# Designing a helical minibinder against PncC

This site on the nicotinamide-nucleotide amidohydrolase PncC, from Pseudomonadota, mixes exposed hydrophobic side chains with charged residues and loop backbone. A binder must cover the nonpolar patches without stripping water from polar groups and leaving them unpaired.

Target sequence: MNDLVREVTGSLHALHLQIATAESCTGGLIAGLLTDLPGSSQWFERGFVTYSNLAKEEMLGIDSKLIQMHGAVSEPVAEAMALGALKYSVAEVSLAVTGIAGPEGGSVAKPVGTVCFAWAIRGLPVVSAQNHFAHASREKVRQLACTRALEGVLSLLKSFSSSHS

Starting binder, 75 residues: MESEEERRERAELRAERRRLIREIRELADRPGVSPRMRIIVRRLVRGANKSGIVPNLRFAILLLEGEKEEIEAAQ

Folding the sequences together gives this model.
């Protein structure tokens, strides 16, 4: 985890880009990781902790009909969260995480450990993914979600850097 | 120490940077550019000046032109 955080924040710093986070099931843990190192205001712009559907609507401007249609744990809602984090910040980069950390809240279609992610760079198409962290505790699901979100940022930044070399 | 080829490449990079910054200023001075976009663009230009990253300047132009197109499409 520490090496991954250093790699992500180092890349943001070298590119002179800032990131905003939109977190649900991770509860602010990713923002905490991104701010661990001194000088974090150079790469961390702001964090949104949208732990309820109403918070997603009010803080990130997400259409309630989108949440009704797909559920809060879905790639479309994760994408809207990432775009909302850009809309209500001055960051160039955003990430979003929404999932079911458990032990309750799962279904057959979306079992405990289902987590959706999105990543965006301002002006470019949003990217999203879904993972299932099977047979993991609540704590482990949240930790794995943080890792996956940060790995996705790093991949996005590497692609951005290569395209703009 | 620095070859003539290296000196020429460095001068070309500086000239390209100046052209891009001038274009950014022209785009950013237009009416209707949002306060948020001005903050973003200033940071991208500041970064390019510190590190010589020309891609950040091209990115700033992309963002400014995208906002302009959105405004025109809404009219």
């Amino acid at each position: 985890m520490n090496d991954l955080v250093r790699e992500v924040t180092g890349s943001l710093h070298a590119l002179h880009l800032q990131i905003a986070t939109a977190e649900s099931c991770t509860g602010g843990l990713i923002a905490g990781l991104l701010t661990d190192l001194p000088g974090s205001s150079q790469w961390f712009e702001r964090g949104f902790v949208t732990y309820s559907n109403l918070a997603k609507e009010e803080m990130l401007g997400i259409d309630s009909k989108l949440i009704q249609m797909h559920g809060a744990v879905s790639e479309p809602v994760a994408e809207a969260m990432a775009l909302g984090a850009l809309k209500y910040s001055v960051a160039e980069v955003s990430l979003a995480v929404t999932g079911i950390a458990g032990p309750e809240g799962g279904s057959v279609a979306k079992p405990v450990g289902t987590v959706c992610f999105a990543w965006a760079i301002r002006g470019l198409p949003v990217v999203s993914a879904q993972n299932h962290f099977a047979h993991a505790s609540r704590e482990k699901v949240r930790q794995l979600a943080c890792t996956r979100a940060l790995e996705g940022v790093l991949s996005l930044l590497k692609s951005f850097s290569s395209s703009h070399s | 120490m620095e070859s003539e080829e290296e000196r020429r490449e460095r001068a070309e990079l500086r000239a390209e940077r100046r052209r891009l910054i001038r274009e950014i200023r022209e785009l950013a001075d237009r009416p209707g550019v949002s306060p948020r976009m001005r903050i973003i663009v200033r940071r991208l230009v500041r970064g390019a000046n510190k590190s010589g990253i020309v891609p950040n300047l091209r990115f700033a132009i992309l963002l400014l032109e995208g906002e302009k197109e959105e405004i025109e499409a809404a009219q």

All structures, and all verdicts on whether binding rises, falls or holds, are computed rather than measured. Each round modifies the parent, the best design so far, and is compared with it. Substitutions are always in the binder; target residues are labelled as such.

## Round 1: Ile39→Tyr/Gly47→Tyr

In helix 2, Ile39 rests on target Val90 and Gly47 grazes target His16. The pair is predicted to impair binding. The tyrosines pack against those same residues and further contacts appear elsewhere, so the contacts do not explain the loss.

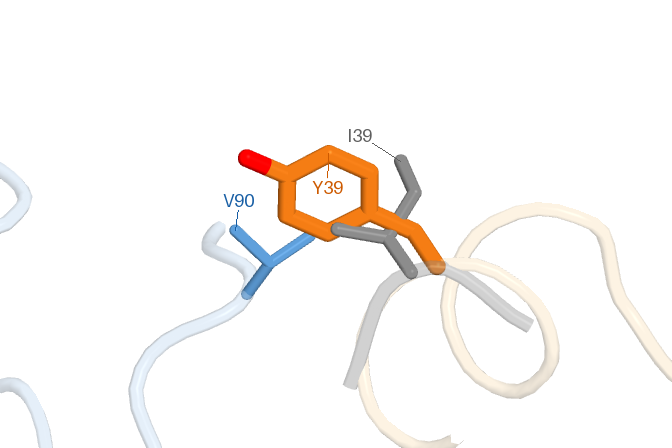
Ile39→Tyr beside target Val90, with the old side chain gray, the new one orange and the target blue. Throughout, dashed lines are the polar contacts of just the one model drawn; only those that persist from model to model count as bonds in the text.

## Round 2: Gly66→Gln

Gly66, in helix 3, has no steady target contact. Predicted affinity increases with glutamine, and this variant becomes the parent. Gln66 lies against target Gly123 and hydrogen-bonds to its backbone. It probably adds a polar anchor, and may also steady the helix better than glycine.

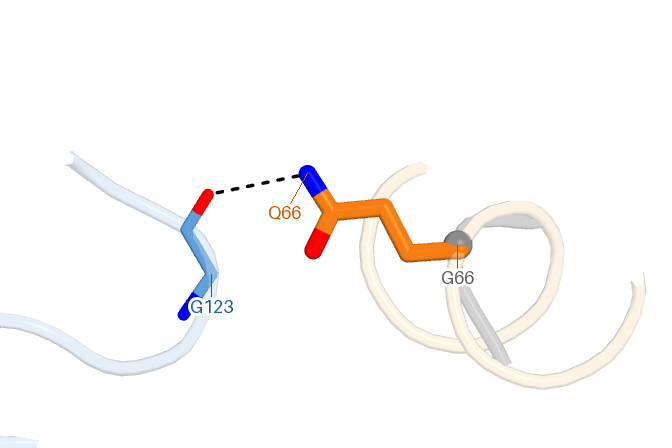
Gly66→Gln beside target Gly123.

## Round 3: Ile40→Met/Leu63→His

Ile40, in helix 2, nestles among target Val90, Glu92 and Arg122, and Leu63 meets that arginine from helix 3. The variant scores far below the parent. It has no reliable bound pose. Disturbed packing around target Arg122 is plausible, but either substitution could be responsible.

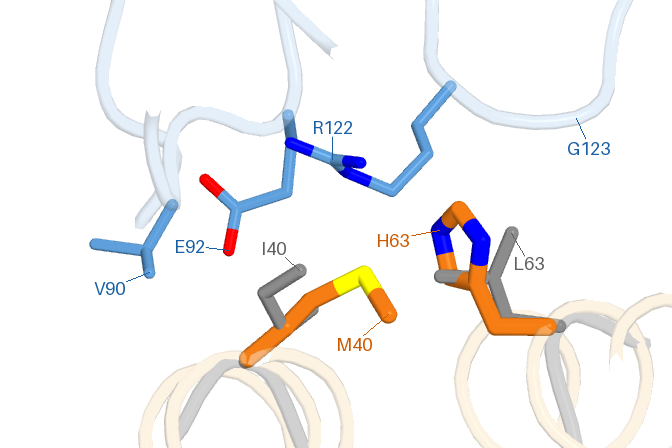
Ile40→Met/Leu63→His laid onto the parent's pose, with target Val90, Glu92, Arg122 and Gly123.

## Round 4: Arg36→Val/Gln66→Leu

Arg36, in helix 2, hydrogen-bonds to the backbone of target Lys87 and touches target Tyr88 and Val90, near the like-charged target Arg46. Gln66 bonds to target Gly123. Together the substitutions are predicted to be strongly deleterious. Val36 and Leu66 still touch target Val90 and Gly123 respectively, but both hydrogen bonds disappear. Losing the glutamine's bond may matter, as may valine's low helix propensity.

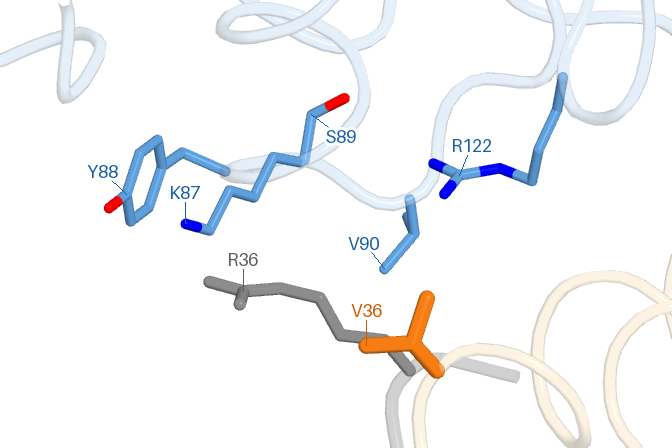
Arg36→Val with target Lys87, Tyr88 and Val90.

## Round 5: Arg36→Asn/Lys50→Asn

Arg36, bonded to target Lys87, changes along with helix 2's Lys50, which brushes target His16. The result is predicted to be neutral, and the parent stays. Asn36 retains only target Val90, while Asn50 remains peripheral. The arginine's hydrogen bond therefore looks dispensable.

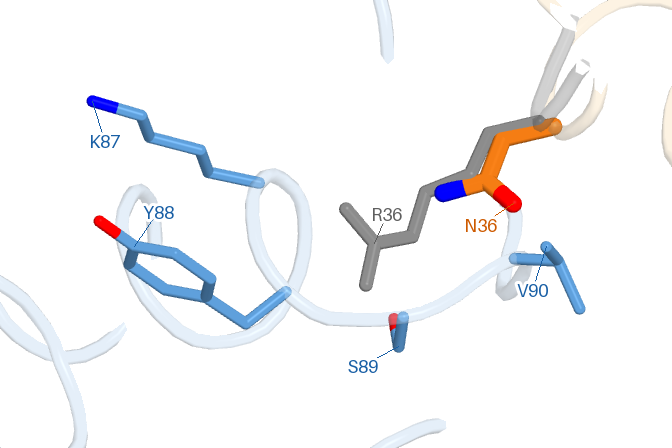
Arg36→Asn with target Lys87, Tyr88, Ser89 and Val90.

## Round 6: Ile40→Leu/Ile53→His

Ile40 contacts target Val90, Glu92 and Arg122, and Ile53, in a binder loop, leans on target Leu15. Predicted affinity decreases sharply. Leu40 loses target Val90 and His53 hardly reaches target Leu15, so poorer hydrophobic coverage at either position could be the cause.

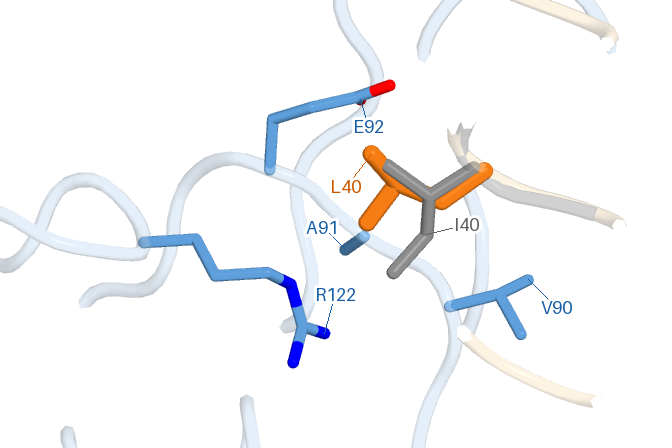
Ile40→Leu with target Val90, Ala91, Glu92 and Arg122.

## Round 7: Ile40→Thr

Here Ile40 alone changes, amid target Val90, Glu92 and Arg122. Threonine is predicted to impair binding severely. The variant cannot be placed with confidence. Threonine keeps the β-branch but is smaller and polar, suggesting that this position needs isoleucine's nonpolar bulk.

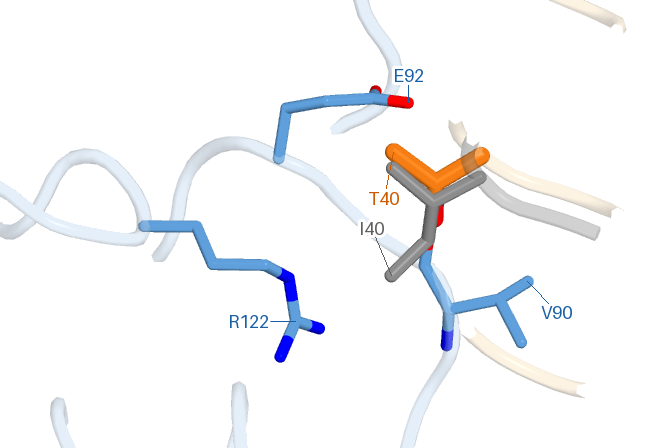
Ile40→Thr with target Val90, Glu92 and Arg122.

## Round 8: Leu44→Phe

Leu44, in helix 2, sits against target Glu92. Phenylalanine scores far below the parent. No dependable pose emerges; the rigid ring may be too large for the space that leucine fills.

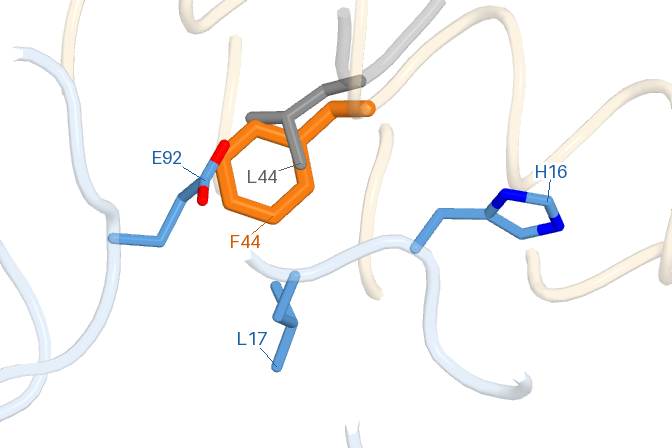
Leu44→Phe with target His16, Leu17 and Glu92.

## Round 9: Pro55→Leu/Phe59→Tyr

In helix 3, Pro55 touches target His164 and Ser165, while Phe59 lies among target Glu92, Ile121, Arg122 and Phe160. The pair is predicted to be beneficial and is carried forward. Leu55 covers target Phe160 and His164. Tyr59 largely preserves the ring's packing and adds a hydrogen bond to the backbone of target Arg122. The added nonpolar contact, the new bond or both could account for the gain.

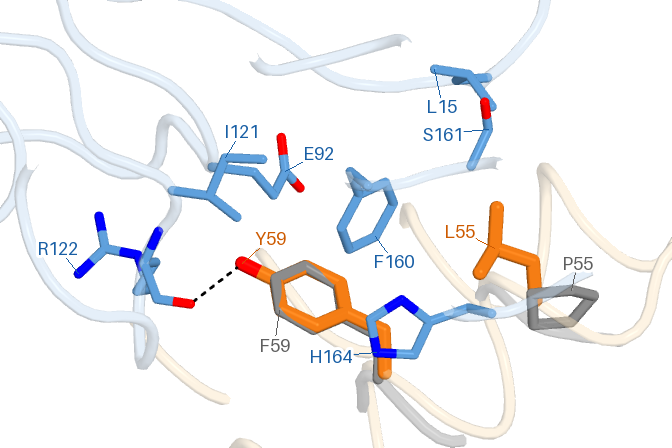
Pro55→Leu/Phe59→Tyr with target Glu92, Ile121, Arg122, Phe160 and His164.

## Round 10: Glu9→Gln/Arg36→Ala

Glu9, in helix 1, makes no lasting target contact, whereas Arg36 engages target Lys87, Tyr88 and Val90. Predicted affinity is essentially unchanged, so neither substitution is kept. Gln9 also finds no partner and Ala36 only skims target Val90, again implying that the arginine contributes little overall.

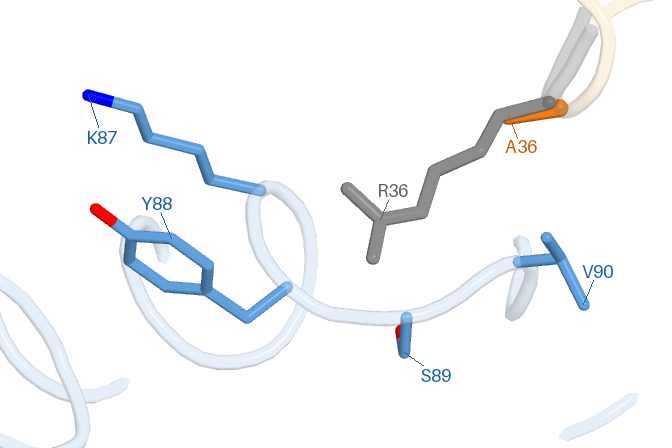
Arg36→Ala with target Lys87, Tyr88, Ser89 and Val90.

## Round 11: Arg58→Glu/Tyr59→Met

Arg58, in helix 3, grazes target His164 and Ser165. Tyr59 bonds to target Arg122 and packs against target Glu92, Ile121 and Phe160. Replacing both is predicted to impair binding greatly. Glu58 stays marginal, while Met59 loses the hydrogen bond and contact with target Ile121 and Phe160. Removing the tyrosine is the likelier cause, though the charge reversal may contribute.

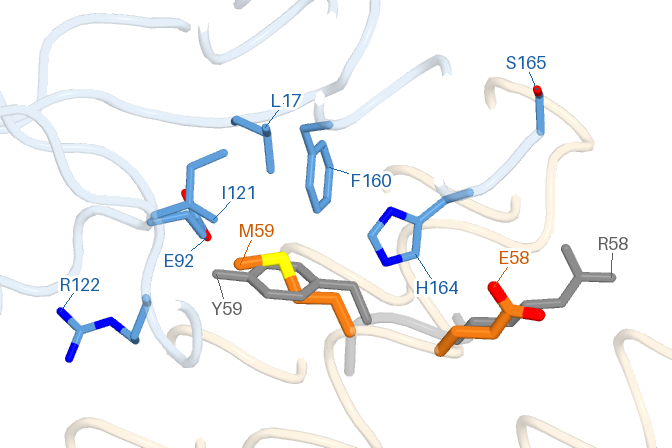
Arg58→Glu/Tyr59→Met with target Glu92, Ile121, Arg122, Phe160 and His164.

## Round 12: Leu44→Phe/Leu62→Arg

Leu44 adjoins target Glu92, and Leu62, in helix 3, just reaches target Leu124. Predicted affinity decreases steeply, and the pose is uncertain. Phe44 alone already produces a large drop, so little can be inferred about Arg62.

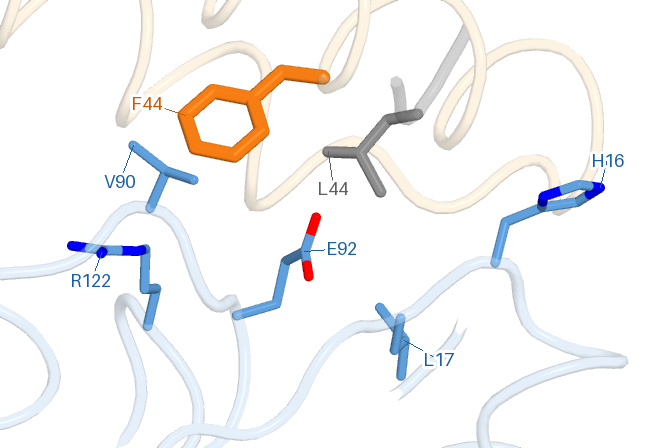
Leu44→Phe with target His16, Leu17, Val90, Glu92 and Arg122.

## Round 13: Leu55→Thr/Tyr59→Asp

Leu55 and Tyr59 share target Phe160, and the tyrosine also covers target Ile121 and Glu92. This combination scores far below the parent and yields no trustworthy pose. Smaller polar side chains probably leave the hydrophobic patch uncovered, and Asp59 may repel target Glu92.

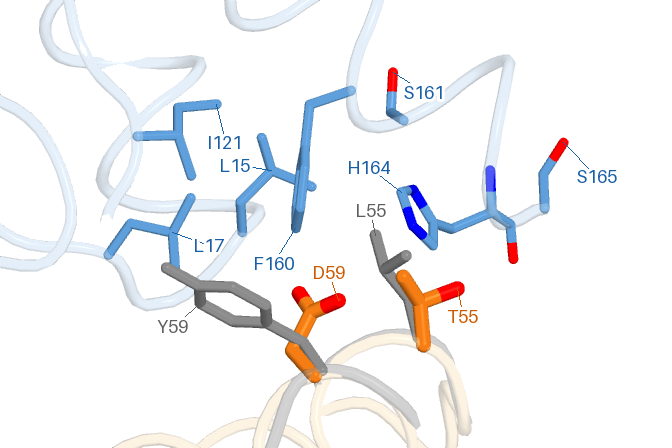
Leu55→Thr/Tyr59→Asp laid onto the parent's pose, with target Ile121, Phe160 and His164.

## Round 14: Ile53→Met/Asn56→Leu

In this parent Ile53 has no steady target contact, and Asn56, in helix 3, hydrogen-bonds to the backbone of target Leu15. The substitutions are predicted to improve binding, and both enter the parent. Met53 and Leu56 both meet target Leu15, with Leu56 also touching target His16. Burying this patch plausibly outweighs the lost hydrogen bond, although neither substitution is tested alone.

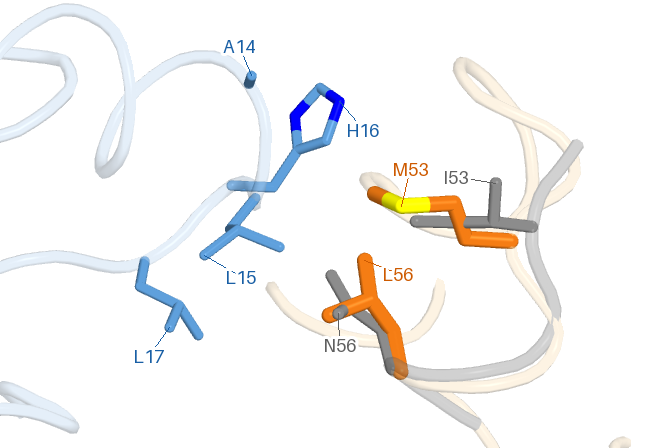
Ile53→Met/Asn56→Leu with target Ala14, Leu15, His16 and Leu17.

## Round 15: Lys68→Val

Lys68, in helix 3, has no regular target partner. Valine scores about level with the parent and is not retained. It too stays clear of the target, which likely explains the indifference.

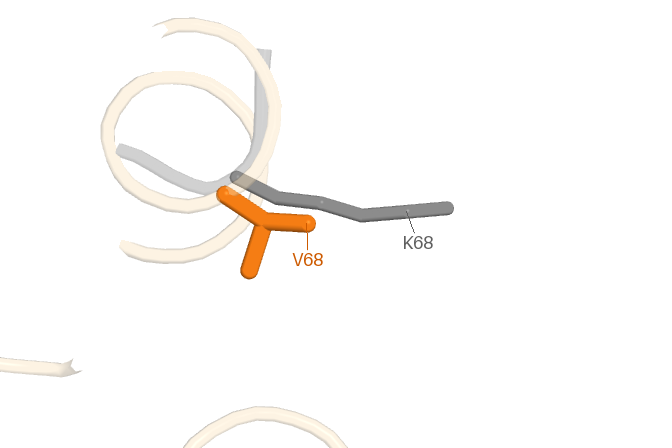
Lys68→Val, with no target residue close enough to draw.

## Round 16: Glu26→Arg/Arg36→Ala

Glu26, in helix 1, lies outside the interface, and Arg36 now only rests against target Tyr88 and Val90. The pair is predicted to be neutral, leaving the parent in place. Arg26 gains no steady contact and Ala36 scarcely meets target Val90, consistent with minor roles for both positions.

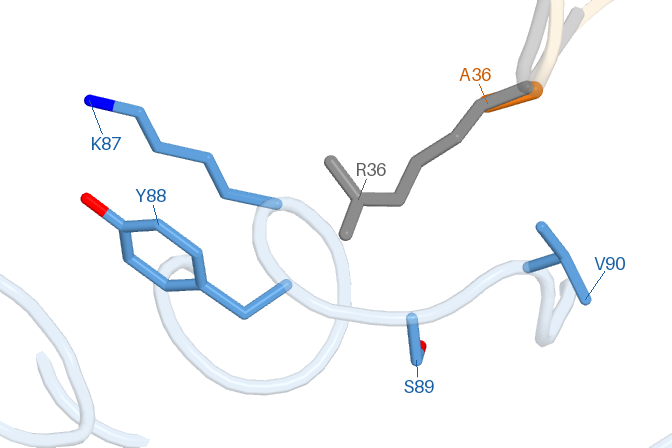
Arg36→Ala beside target Lys87, Tyr88, Ser89 and Val90.

## Round 17: Arg36→Asn/Leu44→Asp

Arg36 borders target Tyr88 and Val90, and Leu44 abuts target Glu92. The change is predicted to be highly deleterious, with no reliable pose. Since Asn36 is tolerated in round 5, suspicion falls on Asp44, which removes nonpolar packing and would put a negative charge beside target Glu92.

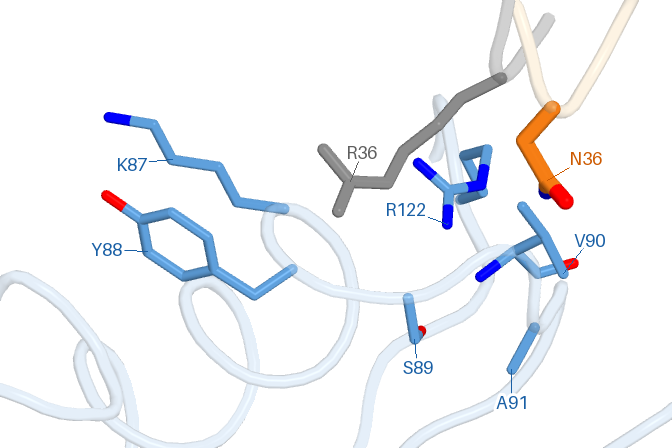
Arg36→Asn laid onto the parent's pose, with target Lys87, Tyr88 and Val90.

## The final design

The best design comes from round 14 and carries Ile53→Met/Pro55→Leu/Asn56→Leu/Phe59→Tyr/Gly66→Gln. It scores far above the starting binder, and its interface is predicted with confidence.

Final sequence: MESEEERRERAELRAERRRLIREIRELADRPGVSPRMRIIVRRLVRGANKSGMVLLLRYAILLLEQEKEEIEAAQ

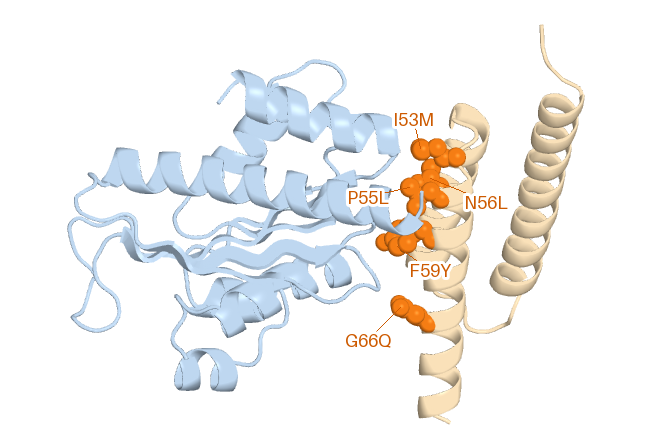
The final complex, with the target pale blue, the binder pale orange and side chains that differ from the start as orange spheres.

## What this target wants from a binder

On helix 2, the predictions favor medium-sized aliphatic residues: Ile40 against target Val90, Glu92 and Arg122, with Leu44 alongside. Arg43 forms a salt bridge with target Glu92 and hydrogen bonds to target Gln18 and the backbone of target Val90, though it is never varied. Position 36 is more forgiving, accepting alanine or asparagine.

On the loop and helix 3, they favor nonpolar cover for target Leu15 (Met53, Leu56) and target Phe160 (Leu55, Tyr59). They also favor side chains that hydrogen-bond to loop backbone, as Tyr59 does with target Arg122 and Gln66 with target Gly123.

The predictions argue most directly against a small polar residue at binder position 40 and a bulky ring at 44. Paired substitutions also caution against acidic residues at 44 or 59, losing the ring at 59, and tyrosines at 39 and 47, where more contact does not bring better predicted binding.